Biochemist: The target is a polyketide cyclase from the Bacteroidota/Chlorobiota group: MWTTEVSRKTTATKEQIWKLWADVPNWNVWDAEVETSELFGQFQTGTKGILKPAGGPKTKFEMTECTKFKSFTDRSFLPLCKMDFIHTMTETKDGLEITHKVVMTGFMTFLFSKIIGSKIKSGLPIAVEKLIKIAEKN

The starting antibody Fv, with heavy (HC) and light (LC) chains each numbered sequentially, is: VH: EVQLVQSGAEVKKPGSSVKVSCKASGYTFTSAFIHWVRQAPGQGLEWIGEIFPDNDGTKYNQKFKDRATLTVDKSTSTAYMELSSLRSEDTAVYYCARRELLDGGKAFDVWGQGTLVTVSS VL: DIQMTQSPSSVSASVGDRVTITCKASQSVYKNLAWYQQKPGKSPKLLIYKVGNRASGVPSRFSDSGSGTDFTLTISSLQPEDFATYFCQQSYNGTYTFGGGTKVEIK

Backbone model:
Amino acid sequence: MWTTEVSRKTTATKEQIWKLWADVPNWNVWDAEVETSELFGQFQTGTKGILKPAGGPKTKFEMTECTKFKSFTDRSFLPLCKMDFIHTMTETKDGLEITHKVVMTGFMTFLFSKIIGSKIKSGLPIAVEKLIKIAEKN
Amino acid sequence: EVQLVQSGAEVKKPGSSVKVSCKASGYTFTSAFIHWVRQAPGQGLEWIGEIFPDNDGTKYNQKFKDRATLTVDKSTSTAYMELSSLRSEDTAVYYCARRELLDGGKAFDVWGQGTLVTVSS
Amino acid sequence: DIQMTQSPSSVSASVGDRVTITCKASQSVYKNLAWYQQKPGKSPKLLIYKVGNRASGVPSRFSDSGSGTDFTLTISSLQPEDFATYFCQQSYNGTYTFGGGTKVEIK
């Protein structure tokens, strides 16, 4: 199992963040590691989609969890490896805290963590910070 | 080569429903979205909704979510748009249009010929 | 909803003229904007998508520019087949909204 996560506080509301998370076709606005993305239905548990990462092949994904104004997880499928992209928001007395977490599991986790793990680690904080900036501006 | 061919014009009474068909050919039907757009006489274009034929996933313009129903028949490569509780302001040409995934952007690259729906008493 | 304001509503022009049509979004749509041409009695035809991406078979006299809220379609040298109505379309924020159209008429 391989994992990485980033947490940041924001003055944005849960509605402002949720709007950006739920707009799957426009994830590339705040996440430079996403070239294109599509969701085949409502932003809810069970809905399937497809994503093309920057510099990588098209990857199918499924929404494995979606709780409005709290969290969602999309699961991407690699050969003998799954990647869970876990997104949570937590209200605190000092504002909203946004966490993006990536978990790789499966037989080939060590291989894929070596191939793409560094890019995920460096890209994750950049994506969260851009998400927050856009949400706070709107 | 790629074509969307729609059903013929319809005349309907207020309060009734209409179901417009859109038969696709020249591409893999399940590989792209089908959108529905309408145009009242002398007016602009208004988006109704989209469907992804592979899994029947739908998304609707909020204005139409309670009256419009998008469906597909994969065996005939045909999409359908049903609009219920018709009113005179629903008189329009109804178009189906294709949107390819990913690299084609979020634009409608192939359109059907349009179906005139007239609602009158 | 994101409103698209298109101007002018019409323009009279001669063959060979340079025609410019503008489209303004009520909030940033980044580059999620497309242009369509529609002739009387016909369905719309895609010209340009995602700003700068000309659809197959569209002549090079059609170009666009812009990002954010302000967008422009340019026809560098108007041809007889270009007399039509033009629409912009945004595709940001999970919806699709069209401009009111610009009718390009022969002078």
């Amino acid at each position: 199992m391989w994992t990485t996560e980033v947490s940041r506080k924001t003055t944005a509301t849960k509605e402002q963040i949720w709007k950006l998370w739920a707009d799957v076709p426009n994830w590339n606005v705040w996440d430079a590691e996403v070239e294109t993305s599509e969701l085949f239905g409502q932003f809810q548990t069970g809905t399937k989609g497809i994503l093309k990462p920057a510099g990588g092949p098209k990857t199918k994904f499924e929404m494995t969890e979606c709780t409005k104004f709290k969290s969602f997880t999309d699961r991407s499928f690699l050969p003998l490896c799954k990647m869970d992209f876990i997104h949570t928001m937590t209200e605190t007395k000092d504002g909203l805290e946004i966490t993006h977490k990536v978990v790789m599991t499966g037989f080939m986790t060590f291989l894929f963590s070596k191939i793409i793990g560094s890019k995920i680690k460096s890209g994750l904080p950049i994506a969260v910070e851009k998400l927050i900036k856009i949400a706070e501006k709107n | 080569e790629v074509q969307l061919v729609q059903s013929g014009a319809e005349v309907k009474k207020p309060g009734s429903s209409v179901k417009v068909s859109c038969k696709a050919s020249g591409y893999t039907f399940t590989s792209a979205f089908i959108h529905w757009v309408r145009q009242a006489p002398g007016q602009g274009l208004e988006w109704i909704g989209e469907i992804f034929p592979d899994n029947d996933g739908t998304k609707y313009n909020q204005k139409f979510k309670d009256r419009a129903t998008l469906t597909v028949d994969k065996s005939t490569s045909t999409a359908y748009m049903e609009l219920s509780s018709l009113r005179s302001e629903d008189t329009a040409v109804y178009y189906c249009a294709r949107r390819e995934l990913l690299d084609g952007g979020k634009a409608f690259d192939v359109w059907g010929q349009g179906t005139l729906v007239t609602v009158s008493s | 909803d994101i409103q698209m304001t298109q101007s002018p509503s019409s323009v009279s022009a001669s063959v060979g003229d340079r025609v410019t049509i503008t489209c303004k979004a009520s909030q940033s749509v980044y580059k999620n904007l497309a242009w369509y041409q529609q002739k009387p009695g016909k369905s719309p035809k895609l010209l340009i998508y995602k700003v700068g991406n000309r659809a197959s078979g569209v002549p090079s006299r059609f170009s666009d520019s812009g990002s954010g809220t302000d967008f422009t379609l340019t026809i560098s040298s108007l041809q007889p087949e270009d007399f039509a109505t033009y629409f912009c379309q945004q595709s940001y924020n999970g919806t699709y909204t069209f401009g009111g159209g610009t009718k390009v008429e022969i002078k």

Structural biologist: Every structure and binding effect we discuss is computed rather than measured.

Biochemist: In the first trial, how does HC Leu102Lys with LC Asn32Tyr fare against the starting design?

Structural biologist: It is predicted to fare worse. Originally, HC Leu102 rests against target Thr36, Ser37, Glu38, Ile50 and Lys58, while LC Asn32 hydrogen-bonds to target Asn26. The variant cannot be placed reliably, and the two effects cannot be separated here.

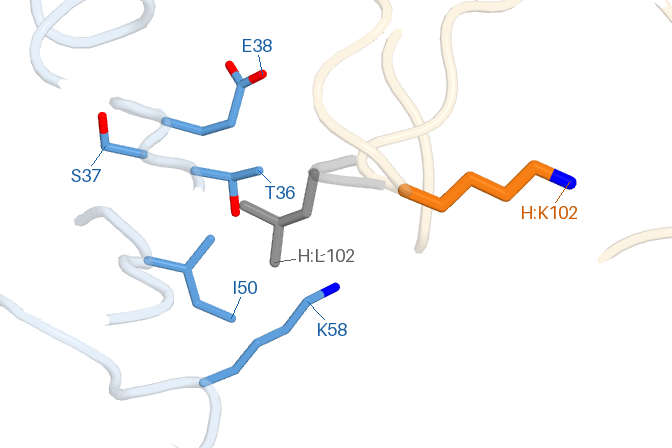
HC Leu102Lys, with the old side chain gray, the new one orange, and target Thr36, Ser37, Glu38, Ile50 and Lys58 blue. Here and below, any dashes link polar atoms that lie close in one sampled model; the text counts only contacts that most of the models share.

Biochemist: After LC Tyr30Glu, does the antibody bind more or less avidly?

Structural biologist: Much less avidly, the prediction suggests. This CDR-L1 tyrosine lies against target Val29. No dependable structure emerges for glutamate, but a charge is probably a poor replacement for a ring covering a hydrophobic side chain.

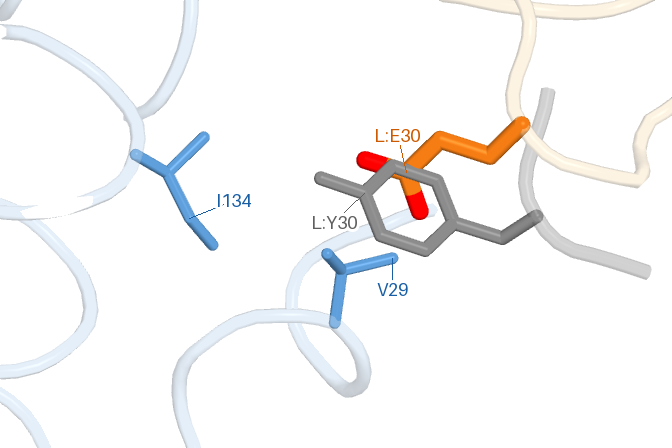
LC Tyr30Glu beside target Val29 and Ile134.

Biochemist: Is HC Leu102Ile expected to enhance or reduce affinity?

Structural biologist: It is expected to reduce it sharply, leaving the binding geometry uncertain. Isoleucine is also hydrophobic but branches closer to the backbone, so I infer that the target strands under this CDR-H3 residue select for shape.

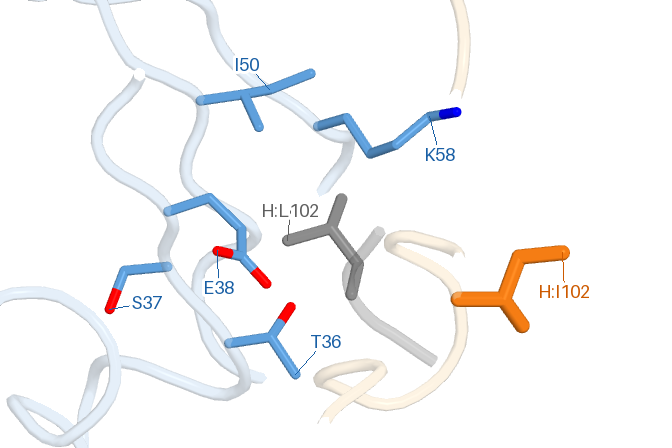
HC Leu102Ile laid onto the earlier design's pose, near target Thr36, Glu38 and Ile50.

Biochemist: What would you expect from HC Leu102Gln with LC Ser91Thr?

Structural biologist: Expect much weaker binding. Glutamine puts a polar amide where leucine packs, and threonine adds bulk where serine only grazes target Asn26. Either could hurt, and there is no trustworthy structure to decide between them.

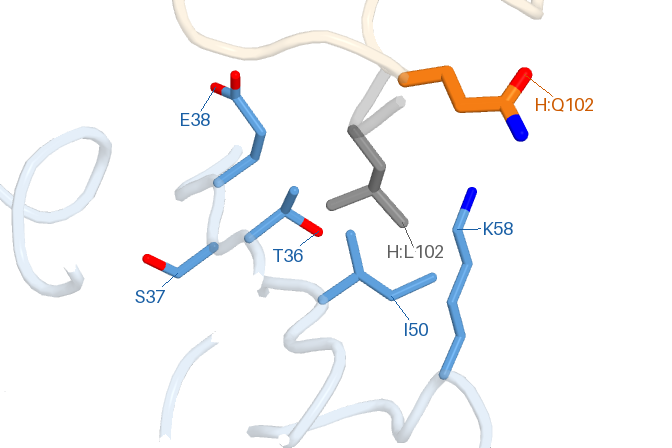
HC Leu102Gln near target Thr36, Glu38 and Ile50.

Biochemist: How does HC Phe33Tyr with LC Asn93Gly fare?

Structural biologist: Worse, by prediction. HC Phe33 contacts target Phe40, while LC Asn93 meets target Lys19 and makes a backbone hydrogen bond to target Asp23. The new contacts are uncertain, so the cost could lie in tyrosine's hydroxyl, glycine's missing side chain, or both.

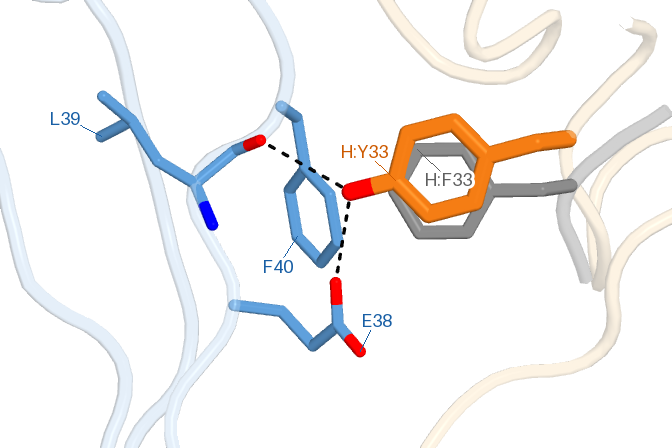
HC Phe33Tyr with target Glu38, Leu39 and Phe40.

Biochemist: After LC Asn93Ser alone, is binding more or less avid?

Structural biologist: Less avid, as modelled, so the parent sequence is still the starting one. Serine may be too short to cover target Lys19 as asparagine does, though the variant's placement is too doubtful to confirm that.

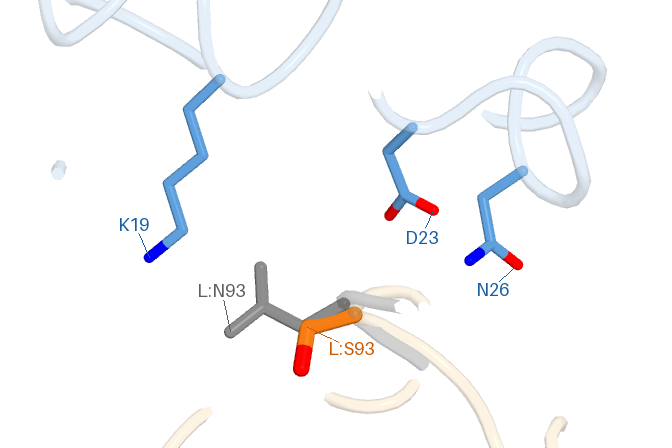
LC Asn93Ser with target Lys19, Asp23 and Asn26.

Biochemist: Should LC Tyr92Phe raise or lower affinity?

Structural biologist: It is expected to raise it greatly, and this variant becomes the parent sequence. Tyrosine at this CDR-L3 position contacts target Asn26, whereas phenylalanine reaches Val29 too. Elsewhere, HC Lys106 gains contact with target Pro25, LC Tyr30 with target Ile134, and LC Ser91 forms a backbone hydrogen bond to target Asn26. Removing the hydroxyl plausibly lets the ring settle against nonpolar surface and draws its neighbors in.

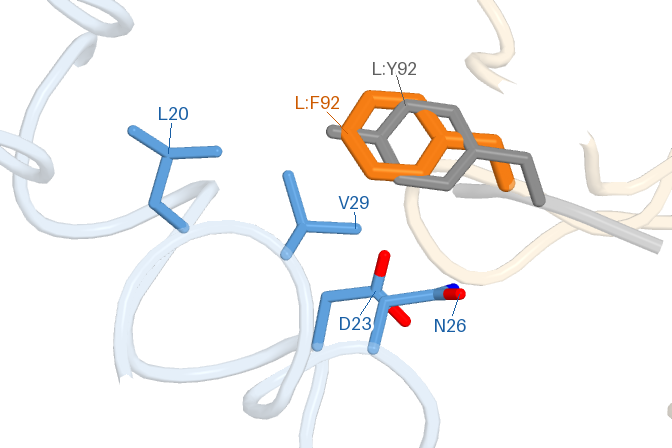
LC Tyr92Phe among target Leu20, Asp23, Asn26 and Val29.

Biochemist: What would you expect on adding LC Asn93Leu?

Structural biologist: Expect stronger binding, probably, and the mutation is carried forward. Leucine keeps the contact with target Lys19 and the backbone bond to Asp23, and also reaches target Leu20. A nonpolar side chain seems to suit this helix, even though HC Leu102 loses a backbone hydrogen bond to target Glu38.

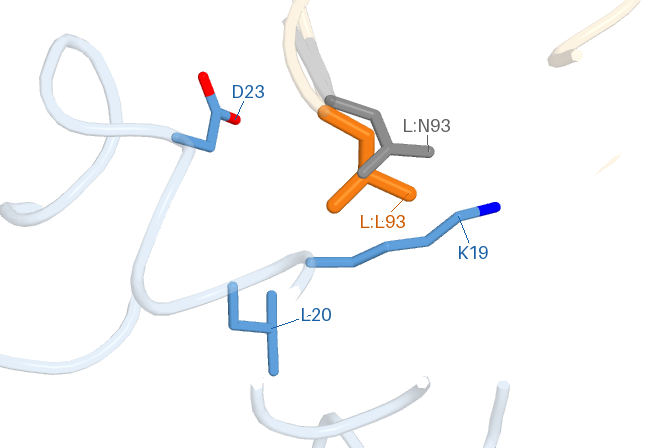
LC Asn93Leu with target Lys19, Leu20 and Asp23.

Biochemist: How does HC Phe52Leu with HC Gly57Asn compare with that parent sequence?

Structural biologist: It fares far worse in the prediction. In CDR-H2, Leu52 still touches target Phe40, and Asn57 contacts target Gly41 and hydrogen-bonds to Gln42, where glycine only brushes the surface. However, HC Phe33 loses target Phe40. Disrupted aromatic packing may outweigh the new bond, but neither mutation is tried alone.

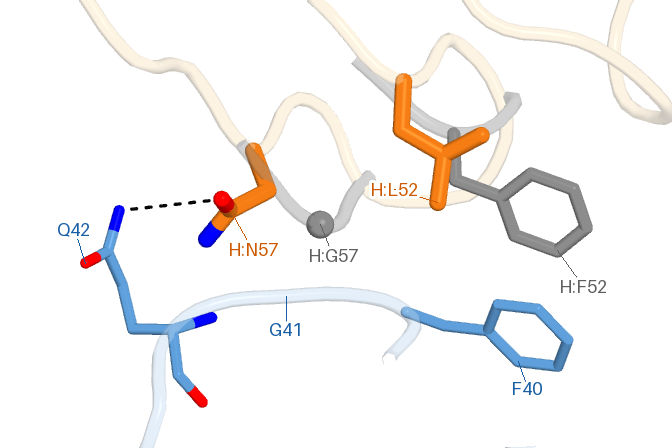
HC Gly57Asn and Phe52Leu with target Phe40, Gly41 and Gln42.

Biochemist: After LC Arg54Leu, does it bind more or less avidly?

Structural biologist: Apparently neither; predicted binding looks unchanged, and the parent sequence stays. Neither residue at this CDR-L2 position makes lasting contact with the target. LC Leu93 loses its contact with target Leu20, seemingly at little cost.

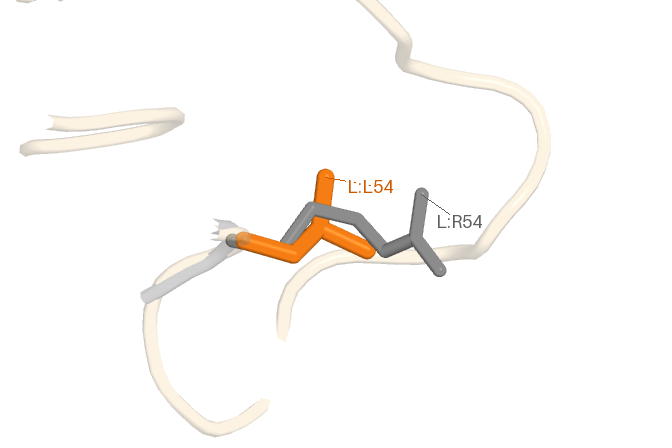
LC Arg54Leu, with no target residue close enough to draw.

Biochemist: Is LC Asn32Tyr by itself expected to be enhancing or reducing?

Structural biologist: Expected to be reducing. It trades the hydrogen bond to target Asn26 for one to Asn28, plus contact with Val29. HC Leu102 regains its backbone bond to target Glu38, while LC Leu93 loses target Leu20. I infer that the small amide's pairing with Asn26 is worth more than these replacements.

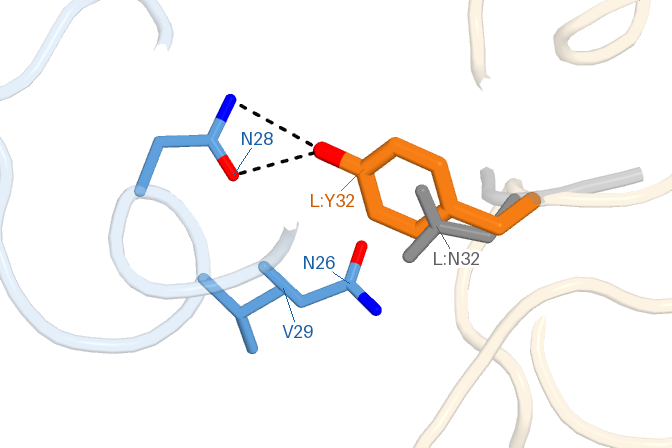
LC Asn32Tyr with target Asn26, Asn28 and Val29.

Biochemist: What would LC Gly94Tyr do?

Structural biologist: Expect roughly unchanged binding, so it is not kept. Tyrosine preserves glycine's backbone bond to target Asp23, lies against Asp23 and Pro25, and hydrogen-bonds to the backbone of target Leu39. LC Leu93 again loses target Leu20. The contacts don't explain why those additions bring no gain.

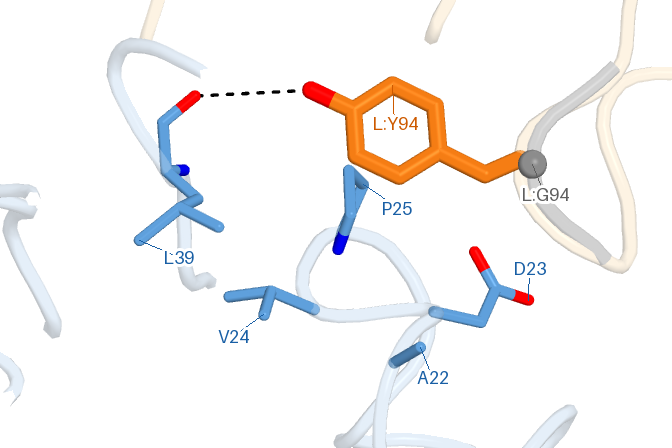
LC Gly94Tyr with target Asp23, Pro25 and Leu39.

Biochemist: How does the HC Arg99Tyr variant fare?

Structural biologist: Far worse, as computed. Arginine forms a salt bridge with target Glu38, whereas tyrosine finds no stable partner. The antibody shifts: HC Phe33 and Asn55 lose target Phe40, and LC Ser91 loses target Asn26. New contacts, from HC Phe33 and Phe52 to target Gly41 and from HC Lys106 to target Glu38, don't appear to compensate.

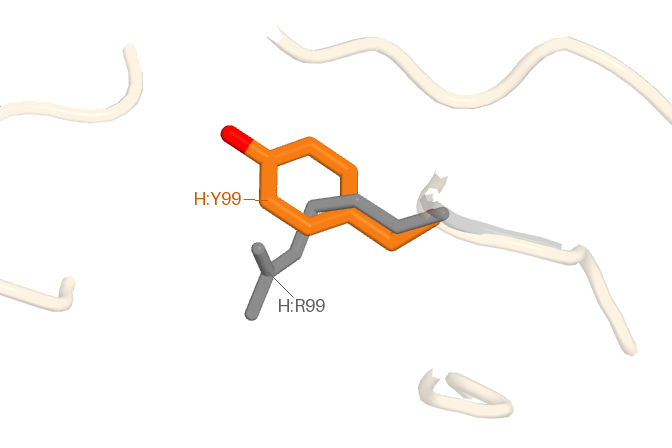
HC Arg99Tyr, with the old binder laid onto the new pose and no target residue close enough to draw.

Biochemist: After HC Lys106Tyr with HC Ala107Val, is binding more or less avid?

Structural biologist: Far less avid, according to the prediction. Lysine contacts target Pro25 and Asn26, but tyrosine keeps only Pro25. Neither residue at HC position 107 engages the target steadily. The antibody moves, separating HC Leu101 from target Phe40 and LC Phe92 from target Val29. Losing Asn26 may matter, although valine could also distort the loop.

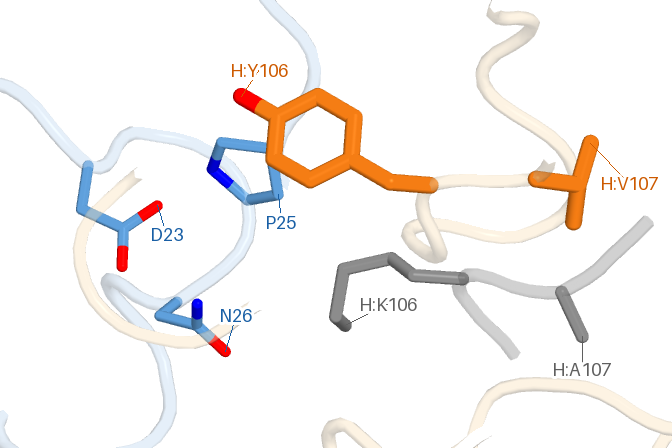
HC Lys106Tyr and Ala107Val with target Asp23, Pro25 and Asn26.

Biochemist: Is LC Leu93Lys expected to enhance or reduce affinity?

Structural biologist: A large reduction is expected. Lysine retains the contact with target Leu20 and the backbone bond to Asp23, but loses target Lys19. Repulsion between the two positive charges is a plausible cause.

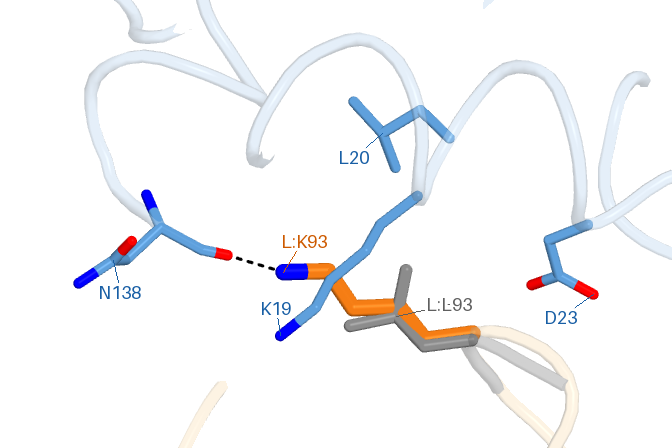
LC Leu93Lys with target Lys19, Leu20, Asp23 and Asn138.

Biochemist: What would you expect from HC Asp56Gly with HC Glu100Lys?

Structural biologist: Expect stronger binding, probably, and both enter the parent sequence. Neither original residue holds the target, nor does the glycine, and the lysine only skims target Glu38. HC Leu102 recovers its backbone bond to that glutamate. A less negative antibody may approach it more easily, but neither mutation can take the credit alone.

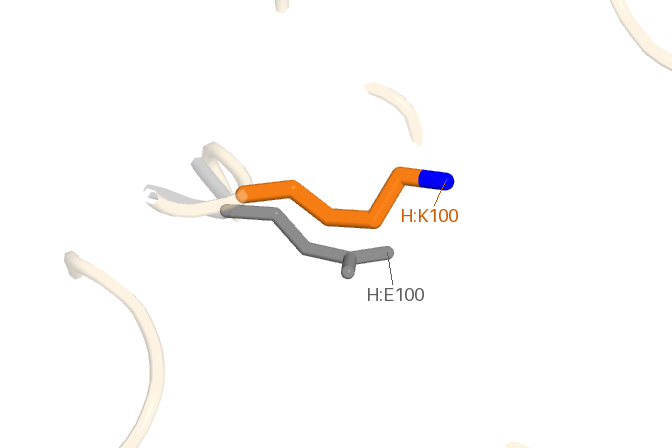
HC Glu100Lys, with no target residue close enough to draw.

Biochemist: How does HC Arg99Leu fare against the updated parent sequence?

Structural biologist: It is predicted to fare far worse. Leucine loses the salt bridge to target Glu38 and makes no lasting contact. HC Phe33 and Phe52 slide off target Phe40 toward Gln42. Since tyrosine also displaces the antibody, the salt bridge probably keeps the interface aligned.

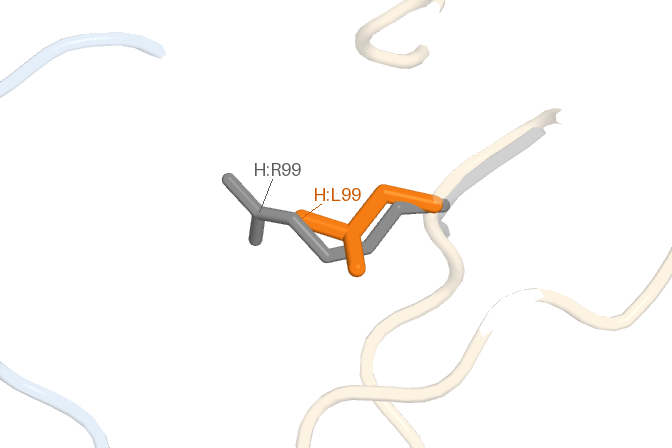
HC Arg99Leu, with the old binder laid onto the new pose and no target residue close enough to draw.

Biochemist: Which design ranks best overall?

Structural biologist: The one carrying LC Tyr92Phe, LC Asn93Leu, HC Asp56Gly and HC Glu100Lys. It is predicted to bind far better than the start, with a confidently modelled interface. Its sequence is: VH: EVQLVQSGAEVKKPGSSVKVSCKASGYTFTSAFIHWVRQAPGQGLEWIGEIFPDNGGTKYNQKFKDRATLTVDKSTSTAYMELSSLRSEDTAVYYCARRKLLDGGKAFDVWGQGTLVTVSS VL: DIQMTQSPSSVSASVGDRVTITCKASQSVYKNLAWYQQKPGKSPKLLIYKVGNRASGVPSRFSDSGSGTDFTLTISSLQPEDFATYFCQQSFLGTYTFGGGTKVEIK

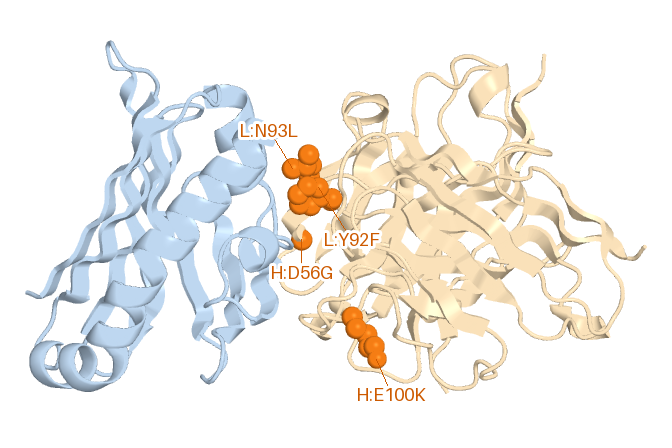
The final complex, with the target pale blue, the binder pale orange and side chains that differ from the start as orange spheres.

Biochemist: So what does this target want from a binder?

Structural biologist: Around target Glu38 and Phe40, the predictions favor HC Arg99 for the salt bridge, leucine's particular shape at HC 102, and packing from HC Leu101. They also lean toward phenylalanines at HC 33 and 52, lysine at HC 106, and less negative charge across HC 56 and 100, though that evidence comes from paired mutations.

Along target Lys19 to Val29, they favor tyrosine at LC 30, a hydrogen-bonding asparagine at LC 32, phenylalanine at LC 92 and a nonpolar leucine at LC 93. LC 94 bonds through its backbone and accepts either glycine or tyrosine. The predictions argue against uncharged replacements for HC Arg99, even a conservative swap at HC 102, an acid at LC 30, and a very small or positive side chain at LC 93.